The target is an archaeal AsnC family protein: MVYAYVLITVSIGKIKEVIEAVKKIDGVIEADVITGPYDAIAKIKANDLGELTKTVIQQIHYIEGVIDTTTAIVISV

The starting antibody Fv, with VH and VL each numbered sequentially: VH: QITLKESGPTLVKPTQTLTLTCTVSGFSVADHIVHWIRQPPGKALEWLGVIFRRGETDYNAAFMSRLTITKDNSKNQVVLTMNNMDPVDTATYYCARPAEGLLAFAYWGQGTLVTVSS VL: DIQMTQSPSSLSASVGDRVTITCKASQDIRDRLAWYQQKPGKAPKLLIYDTDTRATGVPDRFSGSGYGTDFTFTISSLQPEDIATYFCQQYYLLPFTFGQGTKLEIK

Folding the sequences together gives this model.
Amino acid sequence: MVYAYVLITVSIGKIKEVIEAVKKIDGVIEADVITGPYDAIAKIKANDLGELTKTVIQQIHYIEGVIDTTTAIVISV
Amino acid sequence: QITLKESGPTLVKPTQTLTLTCTVSGFSVADHIVHWIRQPPGKALEWLGVIFRRGETDYNAAFMSRLTITKDNSKNQVVLTMNNMDPVDTATYYCARPAEGLLAFAYWGQGTLVTVSS
Amino acid sequence: DIQMTQSPSSLSASVGDRVTITCKASQDIRDRLAWYQQKPGKAPKLLIYDTDTRATGVPDRFSGSGYGTDFTFTISSLQPEDIATYFCQQYYLLPFTFGQGTKLEIK
Repeated sequence: MVYAYVLITVSIGKIKEVIEAVKKIDGVIEADVITGPYDAIAKIKANDLGELTKTVIQQIHYIEGVIDTTTAIVISV
Repeated sequence: QITLKESGPTLVKPTQTLTLTCTVSGFSVADHIVHWIRQPPGKALEWLGVIFRRGETDYNAAFMSRLTITKDNSKNQVVLTMNNMDPVDTATYYCARPAEGLLAFAYWGQGTLVTVSS
Repeated sequence: DIQMTQSPSSLSASVGDRVTITCKASQDIRDRLAWYQQKPGKAPKLLIYDTDTRATGVPDRFSGSGYGTDFTFTISSLQPEDIATYFCQQYYLLPFTFGQGTKLEIK
């Protein structure tokens, strides 16, 4: 199981539609609207990095209203 | 009112390059993503590719060797270029975009039929 | 590529009938499926997205259900204006792929 955080920038006026769409994606554990240089953050999971990239991250990126995504993979320390 | 309209030649000879223009109104291509999709007569729709708001593209692997999608934000246009046309490429070509928060295509152009023959 | 297989390929029904069309994906697509209506010479019209959510302005006689690989589209009471071809689309993985369609006619 691989976990990641996705930081999302969203078009002006589209945050409600985008956050609702993100929450519906299988593999999204939690998503929040945030302040600062990003508009939303999502905690995501998949069985492996390939699935994470080709399914969850891709679906977020293809949502109309998403400007950009930045992904940080969770690691063990 | 959101509209998309495809324009370009309706007849192309084999081996020639097709160029189609999607002109949009009611939204800016600088702020939205636009897809190209085609429908051969009597067959299923085929997704060709997409251009993202910042100009990055993704293409269907079946077409990527001869397909280029570009855009001009100042003209509010997205351009499809397909090289080396063949009679099997005869289809109605559409540009389309999702509604806000969707991946599914809520807005379509009327389509333009491109016939590829000698 | 994910293949989308529809059945039946064509269908005739009377006004007022319940119509059911199925779509099967060649692999699990979760709920990432849309249904479209296309009339001759016209662009597709989005009816259902995310398996079961009606698009804005779509009458409630249109519905969808399913999950994974098996999906159903239903018209609860067929109207004369529903003559069209209906097809599904998956958006789980690239390339996005479409069913061949089901041609619906009124008896």

Every structure here is predicted, and every binding verdict is computed from those structures rather than measured.

Problem: Each step mutates the template, the best design so far. Estimate whether VH valine 50 to isoleucine with VH proline 98 to glycine improves, impairs, or maintains binding.

Solution: Likely impairs, severely. In the template, VH Val50 rests against target Tyr62 and VH Pro98 against target Glu64; the variant cannot be placed reliably. Isoleucine may crowd the tyrosine, or glycine may loosen CDR-H3. The starting design remains the template.

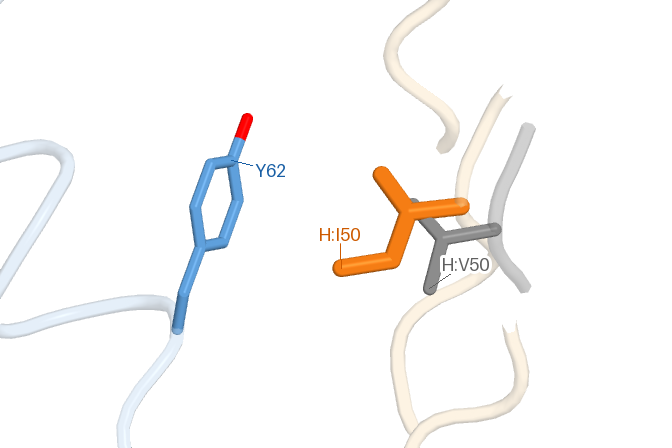
VH valine 50 to isoleucine beside target Tyr62, with the old side chain gray, the new one orange and target residues blue. The close-ups each come from a single predicted structure, whose polar contacts are dashed; the discussion ignores those that don't recur across predictions.

Problem: Is there any binding benefit from VL arginine 30 to tyrosine?

Solution: None. It is a large predicted liability. VL Arg30, in CDR-L1, forms salt bridges with target Asp26 and Glu51. Neutral tyrosine cannot replace them, which probably explains why no dependable complex emerges. Arginine stays.

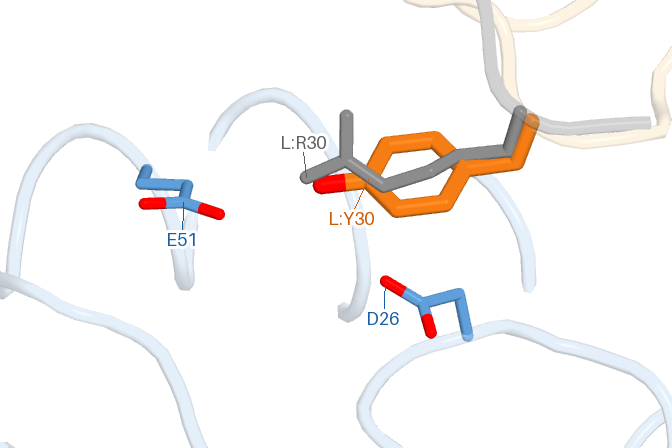
VL arginine 30 to tyrosine, overlaid on the template's pose near target Asp26 and Glu51.

Problem: Does VH arginine 53 to valine with VH glycine 101 to tyrosine make a better binder?

Solution: No, a far worse one is predicted, with no trustworthy pose. VH Arg53 normally hydrogen-bonds to target Ser11 and touches Ile67, while VH Gly101 pairs backbone to backbone with target Glu64. Valine cannot make that side-chain bond, and tyrosine may not fit where the backbones meet. Neither mutation is kept.

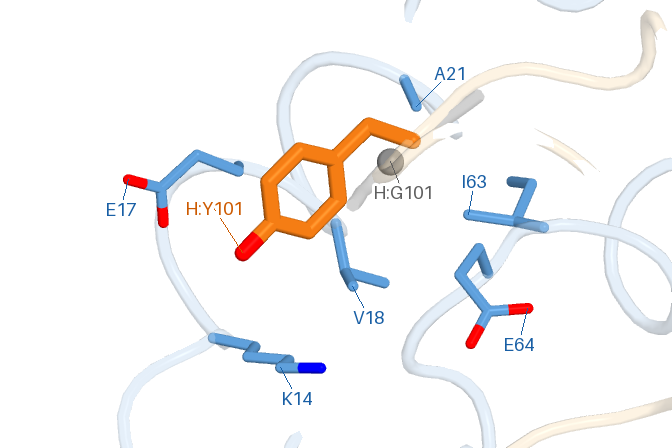
VH glycine 101 to tyrosine among target Lys14, Glu17, Ile63 and Glu64.

Problem: What verdict would you give VH aspartate 58 to glutamate with VH alanine 99 to valine?

Solution: Unfavourable; predicted binding falls sharply and the pose becomes uncertain. VH Asp58 hydrogen-bonds to target Tyr62, a partner the longer glutamate might overshoot. VH Ala99 only grazes target Glu64, so valine might act through loop shape instead. Either could be responsible, and both are dropped.

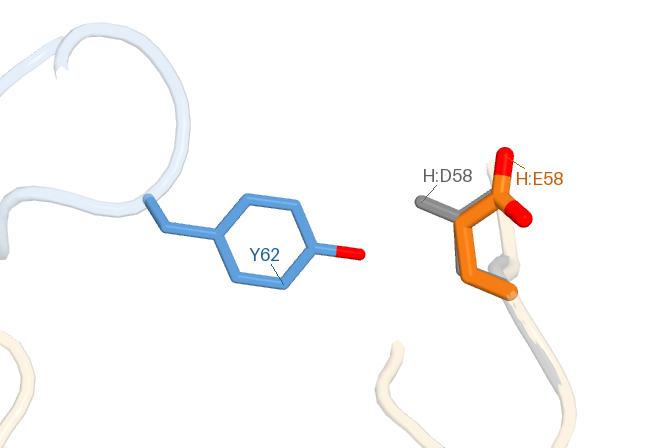
VH aspartate 58 to glutamate, overlaid on the template's pose beside target Tyr62.

Problem: Estimate whether VL leucine 94 to threonine improves, impairs, or maintains binding.

Solution: Likely maintains. In CDR-L3, leucine touches target Gln58 and Tyr62, whereas the smaller threonine reaches only Tyr62. The Gln58 contact therefore seems dispensable. The template keeps leucine.

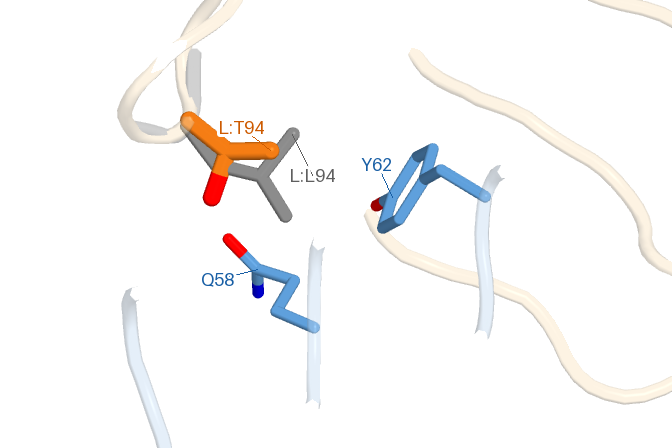
VL leucine 94 to threonine near target Gln58 and Tyr62.

Problem: Is there any binding benefit from VH phenylalanine 52 to leucine?

Solution: None; a heavy loss is predicted. The CDR-H2 phenylalanine lies against target His61 and Tyr62, and with leucine no convincing pose is found. A flat aromatic face plausibly suits those two rings better than a branched chain. Phenylalanine stays.

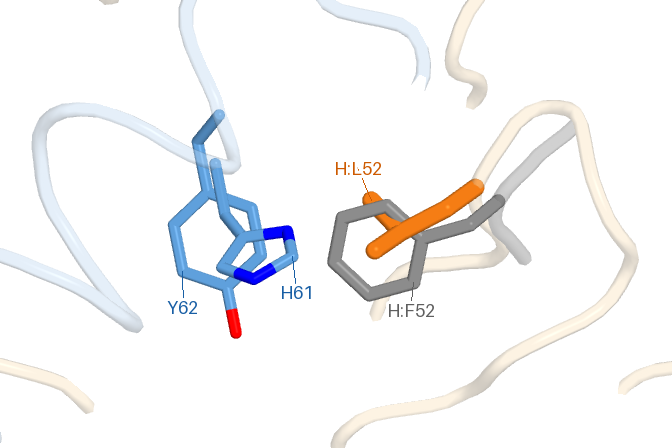
VH phenylalanine 52 to leucine beside target His61 and Tyr62.

Problem: Does VH arginine 54 to glutamate with VL leucine 93 to tyrosine make a better binder?

Solution: No, a much worse one in the model, without a reliable placement. VH Arg54 forms a salt bridge with target Asp68, so glutamate could turn attraction into repulsion. VL Leu93 touches target Lys54, where tyrosine may be too bulky. This step cannot separate the two, and the template stands.

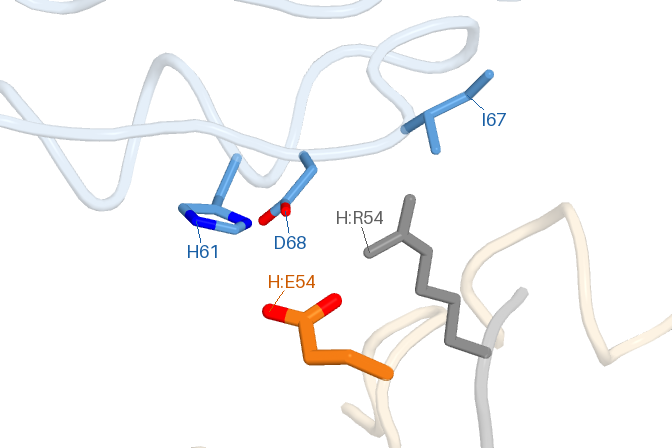
VH arginine 54 to glutamate near target His61, Ile67 and Asp68.

Problem: What verdict would you give VH leucine 103 to isoleucine?

Solution: Favourable; predicted binding rises greatly. Both side chains sit in CDR-H3 against target Gln59, Tyr62 and Ile63, so the contacts alone do not explain the gain. Isoleucine branches closer to the backbone and may fit more snugly or steady the loop. VH Ile103 enters the template.

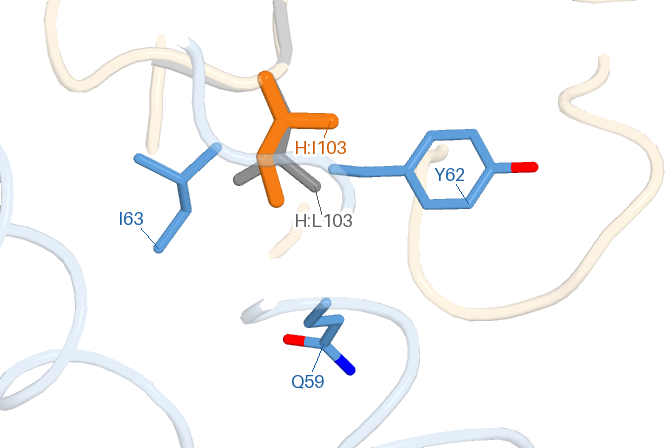
VH leucine 103 to isoleucine beside target Gln59, Tyr62 and Ile63.

Problem: Estimate whether VL leucine 93 to arginine with VL phenylalanine 96 to isoleucine improves, impairs, or maintains binding.

Solution: Likely impairs, by a wide margin. VL Arg93 retains leucine's contacts with target Lys54 and Thr55 and gains a salt bridge to Glu51, but brings positive charge close to Lys54. VL Ile96 still touches target Tyr62, as VH Trp47 now does. Repulsion, the lost aromatic ring, or both may outweigh the additions. Neither mutation is kept.

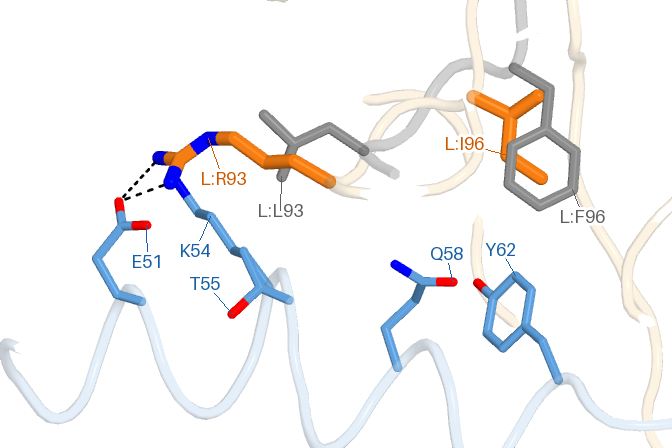
VL leucine 93 to arginine and phenylalanine 96 to isoleucine, with target Glu51, Lys54, Thr55 and Tyr62.

Problem: Is there any binding benefit from VH leucine 102 to lysine?

Solution: None. It is a serious computed liability and leaves the pose unresolved. VH Leu102 bonds to target Glu64 backbone to backbone, which lysine could also do, so that contact offers no explanation. Perhaps leucine helps support CDR-H3. It stays.

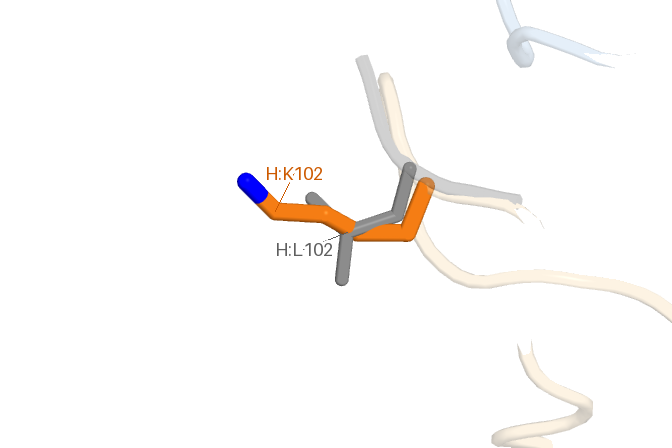
VH leucine 102 to lysine, with no target residue near enough to draw.

Problem: Does VH glutamate 100 to valine with VL phenylalanine 96 to tryptophan make a better binder?

Solution: Yes, it is predicted to. VH Val100 removes a negative charge near target Glu64, keeps contact with Lys14 and adds Glu17. VL Trp96 offers target Tyr62 a broader ring. Hydrogen bonds also appear from VH His32 to target Lys14 and from the VL Tyr92 backbone to target Gln59. Charge relief and aromatic packing may both help, though neither is isolated. Both mutations join the template.

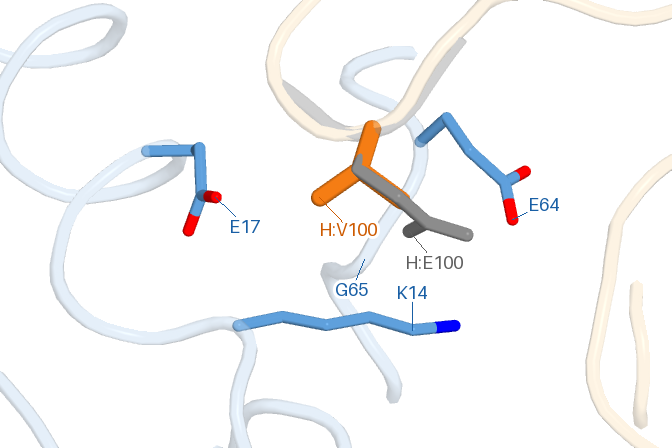
VH glutamate 100 to valine near target Lys14, Glu17 and Glu64.

Problem: What verdict would you give VH proline 98 to asparagine with VH glycine 101 to threonine?

Solution: Unfavourable; expected binding drops steeply, with no credible pose. Both original residues meet target Glu64. Proline restrains a backbone and glycine permits unusual turns, so replacing either could distort CDR-H3. The template is unchanged.

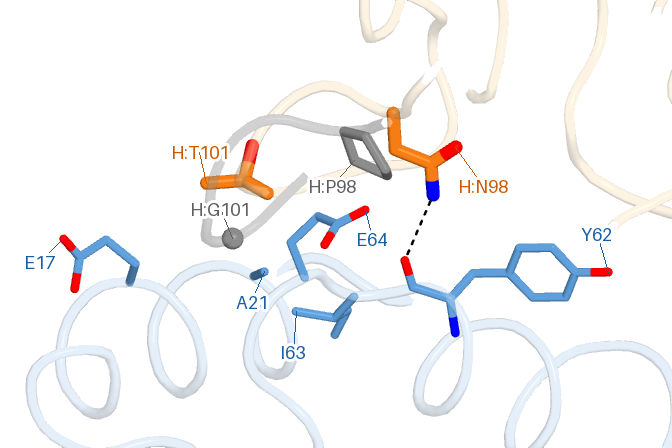
VH proline 98 to asparagine and glycine 101 to threonine, near target Tyr62, Ile63 and Glu64.

Problem: Estimate whether VH isoleucine 103 to tyrosine improves, impairs, or maintains binding.

Solution: Likely impairs, strongly. Tyrosine still touches target Gln59, Tyr62 and Ile63 and adds a hydrogen bond to the Gln59 backbone, while VH Arg97 gains a salt bridge to target Glu64. However, VL Tyr92 trades its backbone hydrogen bond to target Gln59 for simple packing. The large ring may strain a site better suited to a compact side chain. Isoleucine stays.

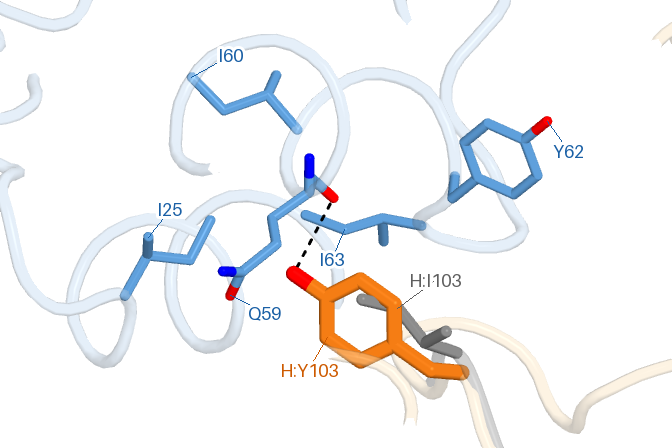
VH isoleucine 103 to tyrosine among target Gln59, Tyr62 and Ile63.

Problem: Is there any binding benefit from VH isoleucine 33 to asparagine?

Solution: Yes, a predicted benefit. This CDR-H1 position already hydrogen-bonds to target Glu64 through its backbone. Asparagine keeps that bond and adds packing and a side-chain hydrogen bond; its amide probably suits the carboxylate better than a hydrocarbon does. VH Arg54 also gains contact with target Ile67. VH Asn33 is carried forward.

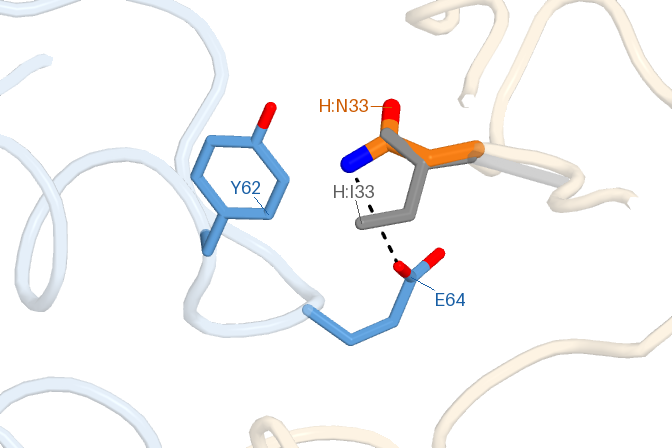
VH isoleucine 33 to asparagine near target Tyr62 and Glu64.

Problem: Does VL tyrosine 92 to phenylalanine make a better binder?

Solution: No, it is predicted to be about the same. Either residue rests on target Thr55 and bonds to Gln59 through its backbone, so the hydroxyl appears unnecessary. The template keeps tyrosine.

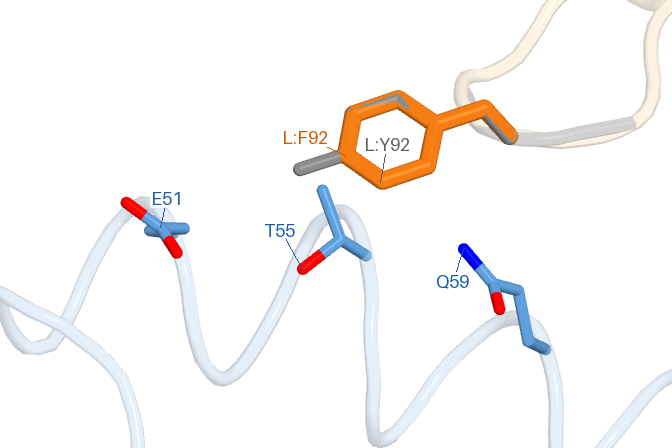
VL tyrosine 92 to phenylalanine near target Glu51, Thr55 and Gln59.

The best design overall carries VH Asn33, Val100 and Ile103 with VL Trp96, and is predicted to bind far better than the start: VH: QITLKESGPTLVKPTQTLTLTCTVSGFSVADHNVHWIRQPPGKALEWLGVIFRRGETDYNAAFMSRLTITKDNSKNQVVLTMNNMDPVDTATYYCARPAVGLIAFAYWGQGTLVTVSS VL: DIQMTQSPSSLSASVGDRVTITCKASQDIRDRLAWYQQKPGKAPKLLIYDTDTRATGVPDRFSGSGYGTDFTFTISSLQPEDIATYFCQQYYLLPWTFGQGTKLEIK

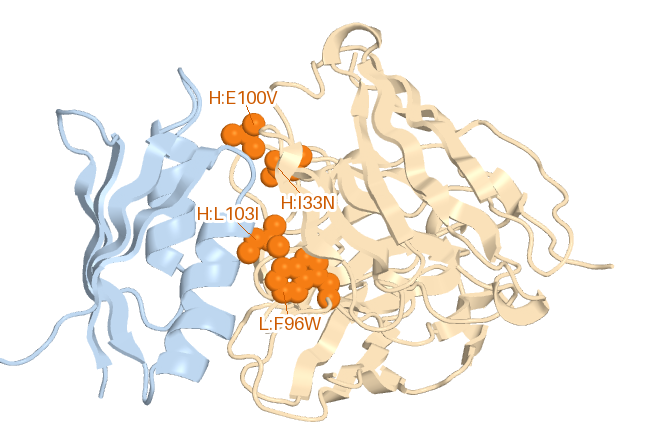
The final complex, with the target pale blue, the binder pale orange and side chains that differ from the start as orange spheres.

The predictions favour a binder built around target Tyr62 and Glu64. Around Tyr62, they prefer aromatic rings at VH 52 and probably VL 96, and isoleucine over leucine or tyrosine at VH 103, with VH Val50 and Asp58 retained. Around Glu64, they favour a hydrogen-bonding amide at VH 33, probably an uncharged VH 100, and a loop that keeps VH Pro98, Gly101 and Leu102. Arginines at VL 30 and VH 54 complement target Asp26, Glu51 and Asp68. VL 92 tolerates phenylalanine and VL 94 threonine. The models argue against removing those arginines or overfilling VH 103 and, less certainly because the mutations come in pairs, against enlarging VH Gly101 or placing like charges together.